A nanobody against a SnoaL-like protein

The target was a SnoaL-like domain-containing protein from Bacteroidota. Its site spanned helices, strands and loops, and mixed acidic side chains with aromatic rings and a neighbouring leucine and arginine.

Target sequence: MKFKKILMLVLSSLLATTSCEEPNKQQGEAITSQKVIIEQERKAILATLNNETKAAFQRDYEAWQTKWVHDPDITKIYLDFPENTFSESVGWNEISQFVKTFMEEHPETEPLPELLDEIEVRLYGNGAWVTYEQQDALRGRKRETRLMEKVNGEWKIAGMQTTIYGSETNETK

Starting nanobody: QLQLVESGGGLVQAGGSMRLSCAASRNVSDMGLGWHRQAPGKQRELVAKIGLNSIYYADSVKGRFTISRDNTKNTVYLQMNSLKVEDTAVYYCAALDMKWPGDYWGQGTQVTVSS

The two are predicted to dock like this:
Amino acid sequence: MKFKKILMLVLSSLLATTSCEEPNKQQGEAITSQKVIIEQERKAILATLNNETKAAFQRDYEAWQTKWVHDPDITKIYLDFPENTFSESVGWNEISQFVKTFMEEHPETEPLPELLDEIEVRLYGNGAWVTYEQQDALRGRKRETRLMEKVNGEWKIAGMQTTIYGSETNETK
Amino acid sequence: QLQLVESGGGLVQAGGSMRLSCAASRNVSDMGLGWHRQAPGKQRELVAKIGLNSIYYADSVKGRFTISRDNTKNTVYLQMNSLKVEDTAVYYCAALDMKWPGDYWGQGTQVTVSS
């Protein structure tokens, strides 16, 4: 089902191009325009991720919730290898209730962290698979994954996973 | 606002012992707690941390330092034995939540080890 749709879109795009212009120049300009578009999408995704973090640290629930897709099948996963723990929230109701409760129990704002500026993005039409690494002073090495969806021209989070997997000396319990 | 307040620092002779305490202003039983230190001219480094299910020590302090926590008092401790001059630093208490990206830091307490 998912693979069939992607293939049909690619074939349809190729059949619609009937330019009489020189192929090499047309291809070069199309590739340059595609790279500009990809970079624009990457920057828009960065803005969503940084603004979601900003809203969370400022306890602005209303701004925070606009950065997420509100569907019953989105997920929020935390894996912590040093602590040997796993946690998963499935659906907007569970995810939003956790965040709302956290903000109520911890109402004081936090200093904003450094802005995220390095991400790997793989685009799939109106979807994106986003990954990045962070060295966290308190948590150790983290691998971050974000599933993104473009909804009405805006990138929103549809899934996330945080994996805490490294420290300099990790002892088994 | 979660506040962390360190105490117990001061001057001690090499070979001596010292215990640091860090009191949290609210419940921290579901948080990781730890100690970092920063010697003059050096970057802050992790010394020890105690999570929900794990304990970590930097190689330079293993066998000499012991981290512990008392969740009923919202307090984390660092027992430092067999102190060396190179242990001289400002010691910072830290707290983190696994499911939240923010960090909490104390203001630090000076530990000075004299030869």

All structures and binding outcomes described here were computed, not measured. Residues are numbered sequentially along each chain, without an antibody numbering scheme.

In the starting model, the nanobody's CDR2 gathered around target E83, while CDR3 lay across target L138 and R139 and reached the rings of F57, Y78, F98 and F102. Each round applied substitutions to the current lead, initially this design.

Round 1 combined Y57L and K99Q. Binder Y57 had no steady target contact, while K99 lay against target Y78 and F98 and hydrogen-bonded to Y78 through its backbone. The variant was a poorer predicted binder and was dropped. It could not be placed reliably on the target, so neither substitution could be singled out.

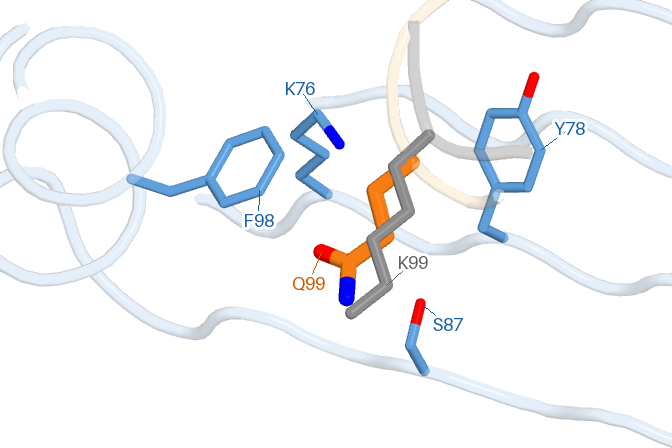
K99Q is shown near target K76, Y78, S87 and F98, with the old side chain gray, the new one orange and target residues blue. In every panel, a dashed line is a polar contact in that particular model; some don't hold up in repeat predictions, and the text doesn't count them.

Round 2 tested D103F. Binder D103 formed a salt bridge with target R139, touched L138 and sat near the like charge of D136. The substitution was predicted to weaken binding and was not kept. No dependable arrangement emerged, but losing the salt bridge probably cost more than any relief from repulsion.

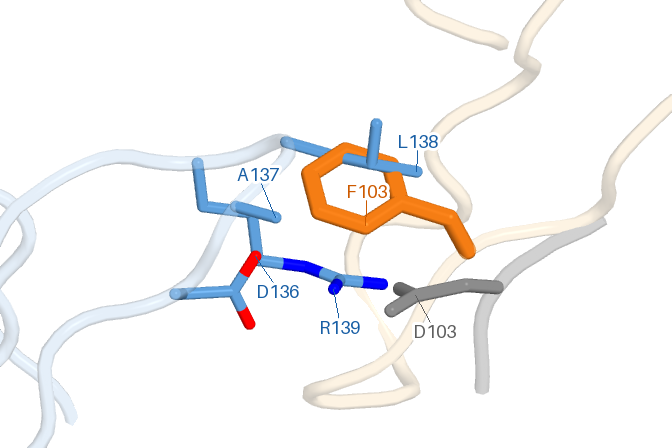
D103F is overlaid on the earlier pose beside target D136, L138 and R139.

Round 3 paired L33M in CDR1 with L96F in CDR3. Binder L33 made no steady contact, and L96 rested on target L138 and R139. The variant was predicted to bind far more tightly and became the current lead. F96 kept the same partners, and M33 still had none. Elsewhere, binder Y56 met target S167, and binder S54 lost its backbone hydrogen bond to target E83. A ring may have covered the leucine and arginine more fully, although an indirect effect of M33 could not be excluded.

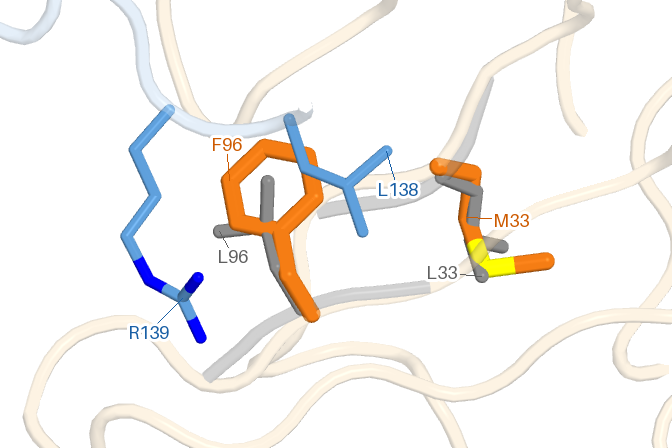
L96F and L33M are shown with target L138 and R139.

Round 4 tested K99Q alone, at a lysine that now touched only target Y78. It was predicted to strengthen binding and was carried forward. Binder Q99 stayed against Y78 and added a hydrogen bond to target S87, suggesting that a neutral amide suited this strand surface. The loss in round 1 may therefore have reflected Y57L or the different background.

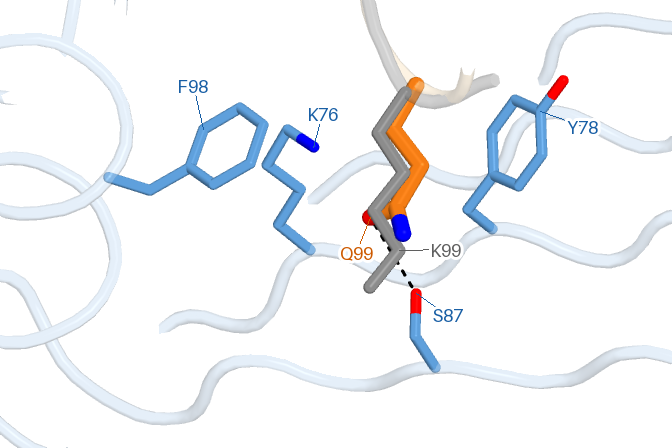
K99Q is shown beside target K76, Y78, S87 and F98.

Round 5 combined W100Y and G102K. Binder W100 lay against target A56, V99 and F102 and hydrogen-bonded to E110, and the backbones of binder W100 and G102 bonded to target R139. The pair was expected to hurt greatly and was discarded. Its placement on the target was uncertain, leaving no contacts to explain the loss, though a long side chain in place of glycine could have disturbed the loop.

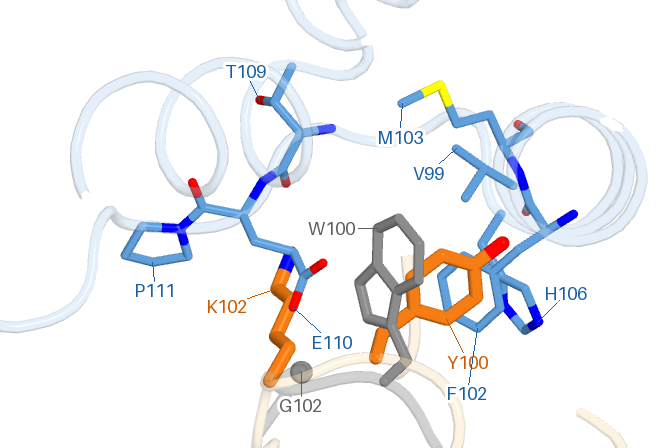
W100Y and G102K are overlaid on the earlier pose near target V99, F102, H106 and E110.

Round 6 introduced D97P, where the aspartate touched target F102 and made a backbone hydrogen bond to target R139. Predicted binding was about the same, and the current lead stayed. Proline preserved these interactions, so the carboxylate appeared dispensable. Contacts shifted elsewhere: binder K49, for example, left target S167 and gained packing against L138.

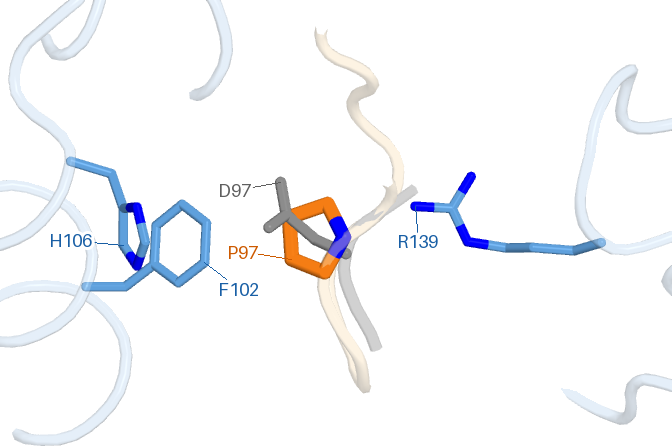
D97P is shown with target F102, H106 and R139.

Round 7 joined F96I to W100F. Binder F96 covered target L138 and R139, while W100 spanned target A56, V99, F102 and E110. The variant was a far poorer predicted binder and was set aside. I96 kept the same neighbours, whereas F100 gained target F98 but lost A56 and the hydrogen bond to E110. Binder K49 also lost its bonds to the target backbone at R139 and S167. Thinner packing or the missing polar contacts could have been responsible.

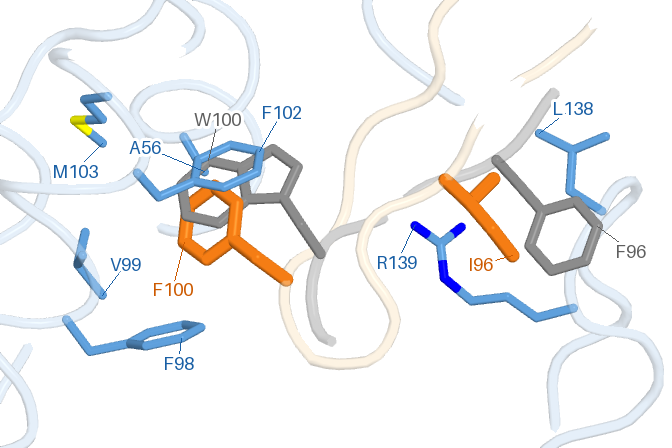
W100F and F96I are shown among target A56, F98, V99, F102, L138 and R139.

Round 8 brought together N53D and Q99H. Binder N53 held target E83 through packing and hydrogen bonds, and Q99 engaged target Y78 and S87. The pair was predicted to weaken binding greatly and was not retained. H99 kept its partners and added target F98, but D53 retained only its backbone bond to E83. Aspartate seemed the likelier cause, since it replaced a hydrogen-bond donor with a negative charge beside a glutamate.

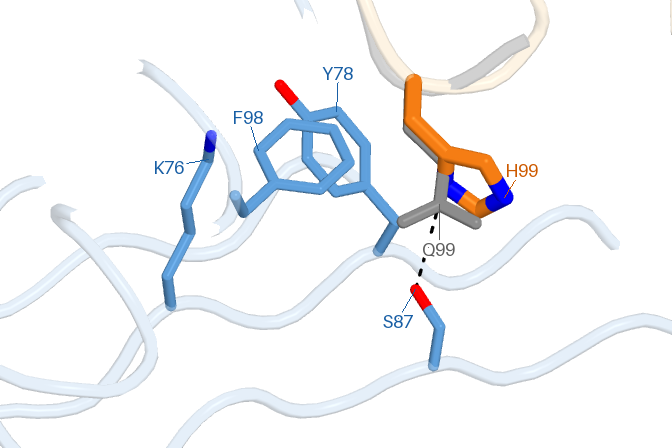
Q99H is shown near target K76, Y78, S87 and F98.

Round 9 combined F96Y and W100F, changing the binder's ring over target L138 and R139 and its indole between target A56, V99, F102 and E110. This variant was predicted to bind far more weakly, so the current lead stood. Y96 kept the contacts of phenylalanine, while F100 again reached target F98 and gave up A56 and E110. The shared pattern with round 7 cast suspicion on W100F without isolating it.

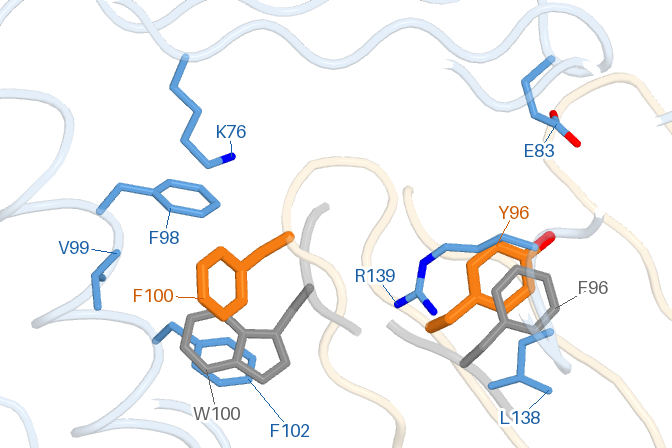
W100F and F96Y are shown with target F98, V99, F102, L138 and R139.

Round 10 placed G51N and N53H in CDR2. Binder G51 only grazed target E83, which N53 held closely. The substitutions were expected to hurt severely and were dropped. Both new residues hydrogen-bonded to E83, and N51 pressed against it, although binder positions 53 and 98 lost their packing there. The contacts did not readily explain so large a loss; crowding or strain on replacing glycine was one possibility.

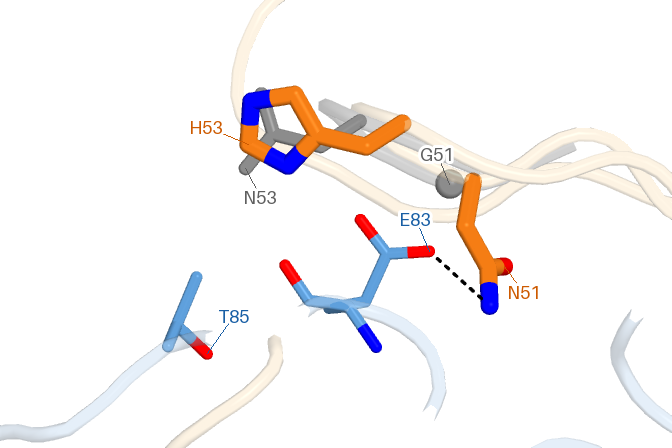
N53H and G51N are shown beside target E83 and T85.

Round 11 tested Y56K with M98P. Binder Y56 lay along target S167 and E168, and M98 leaned on target E83. The result was a poorer predicted binder and was not kept. K56 made only glancing contact with S167 and E168, and P98 left E83 and merely brushed target Y78. Lost packing at either position was a plausible cause, and a positive charge near E168 apparently did not compensate.

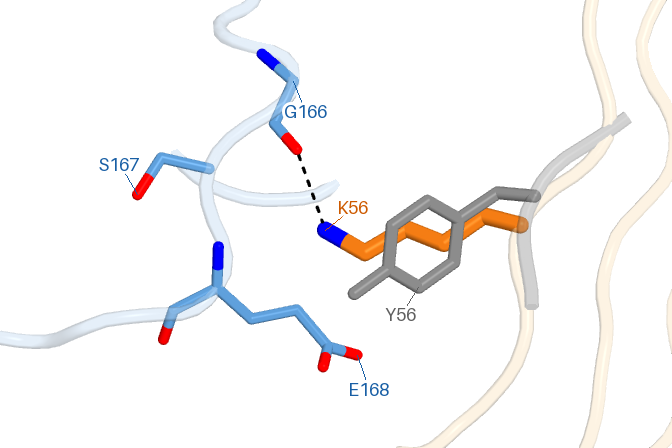
Y56K is shown with target G166, S167 and E168.

Round 12 paired F96Y with D97P, at binder residues that both engaged target R139, with F96 also on L138 and D97 on target F102. Predicted binding was essentially unchanged, and the current lead remained. Both replacements preserved these contacts. Because D97P alone had been neutral, tyrosine seemed acceptable at position 96, which pointed more firmly to W100F in round 9.

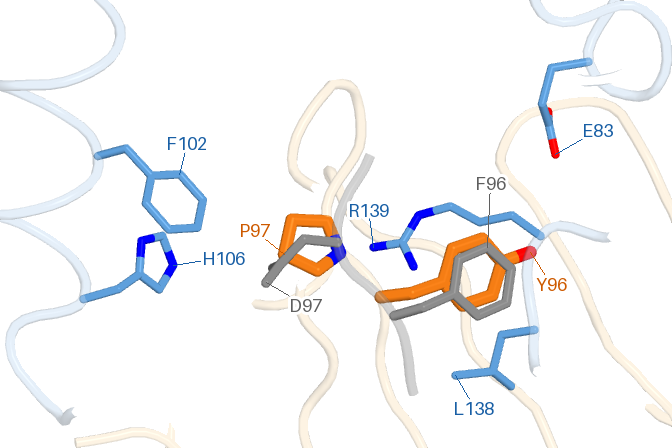
F96Y and D97P are shown near target F102, H106, L138 and R139.

Round 13 combined G102T and Y104L. Binder G102 made a backbone hydrogen bond to target R139, and Y104 had no lasting target contact. The variant was predicted to bind much more weakly and was discarded. T102 kept the backbone bond, touched target F57 and hydrogen-bonded to E110, while binder W100 lost its own bond to E110. Threonine may have competed with its neighbour, or removing the tyrosine may have unsettled the loop.

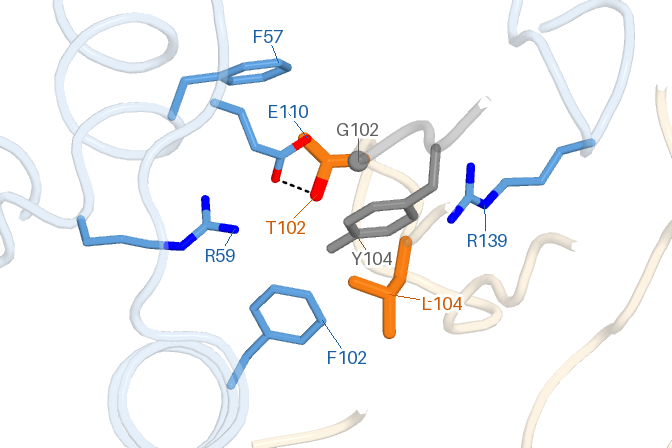
G102T and Y104L are shown with target F57, R59, F102, E110 and R139.

Round 14 introduced K49E and Q99L. Binder K49 hydrogen-bonded to the target backbone at L138, R139 and S167, and Q99 touched target Y78 and bonded to S87. The pair was predicted to weaken binding sharply and was rejected. The modelled complex was too uncertain to read. Glutamate cannot donate hydrogen bonds to backbone carbonyls, and a leucine side chain cannot bond to serine, so either could have contributed.

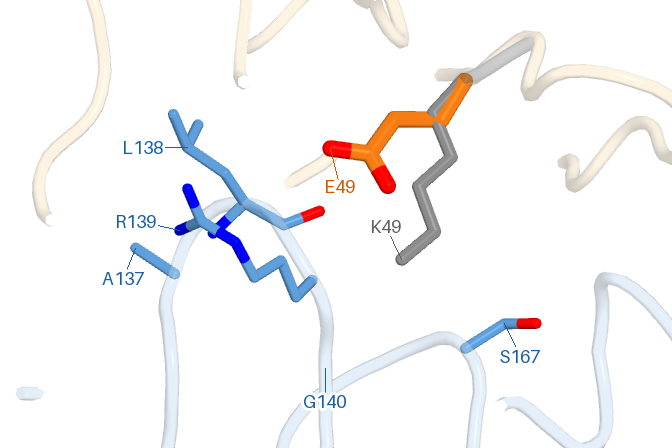
K49E is overlaid on the earlier pose beside target L138, R139, G140 and S167.

Round 15 joined D97P to W100V. Binder D97 touched target F102, and W100 contacted target A56, V99, F102 and E110. The variant was a better predicted binder and became the current lead. P97 now rested on target H106 and V100 on target F98 and F102, each keeping its backbone bond to R139. Binder P101 gained target F102, and the backbone of binder G102 took up a hydrogen bond to target E110. These gains apparently outweighed a lost bond from binder R26 to target H106 and the approach of binder D103 to the like charge of E110. Since proline alone had been neutral, valine probably mattered, perhaps by letting a stiffened loop settle differently, but it was never tested without proline.

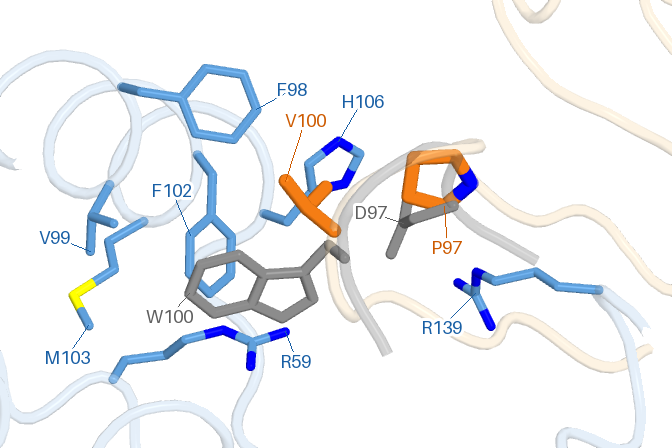
W100V and D97P are shown among target F98, V99, F102, H106 and R139.

The round 15 design was the best overall, carrying L33M, L96F, D97P, K99Q and W100V. It was predicted to bind far more tightly than the starting nanobody, and its interface was modelled with confidence.

Final sequence: QLQLVESGGGLVQAGGSMRLSCAASRNVSDMGMGWHRQAPGKQRELVAKIGLNSIYYADSVKGRFTISRDNTKNTVYLQMNSLKVEDTAVYYCAAFPMQVPGDYWGQGTQVTVSS

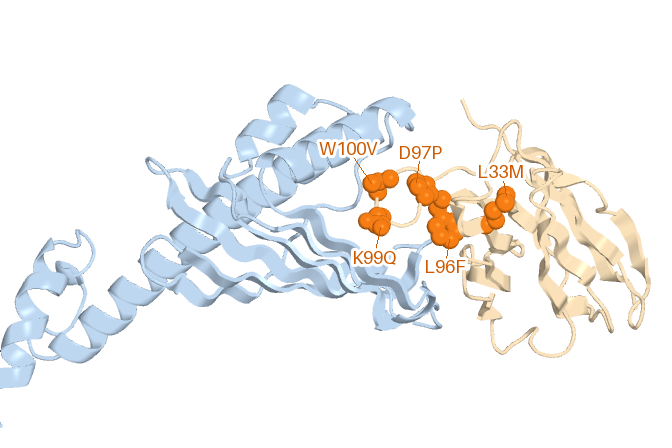
The whole final complex is shown with the target pale blue, the binder pale orange and side chains that differ from the start as orange spheres.

The predictions favored a binder built around target L138 and R139. That meant an aromatic ring at binder position 96 (first introduced alongside M33), an aspartate at 103 for the salt bridge, a lysine at 49 to meet the target backbone, and a CDR3 backbone able to hydrogen-bond to the arginine. Glutamine at binder 99 suited target Y78 and S87. Against the helix bearing target F98 and F102, the preferred combination was a compact valine at binder 100 with proline at 97, ahead of tryptophan at 100. The favored designs also kept binder N53 and M98 on target E83, and binder Y56 along target S167 and E168.

The predictions argued directly against phenylalanine at binder 103. Other warnings came from paired substitutions and were less certain: phenylalanine or tyrosine at 100, acidic residues at 49 or 53, loss of packing at 56 or 98, and side chains in place of the glycines at 51 and 102.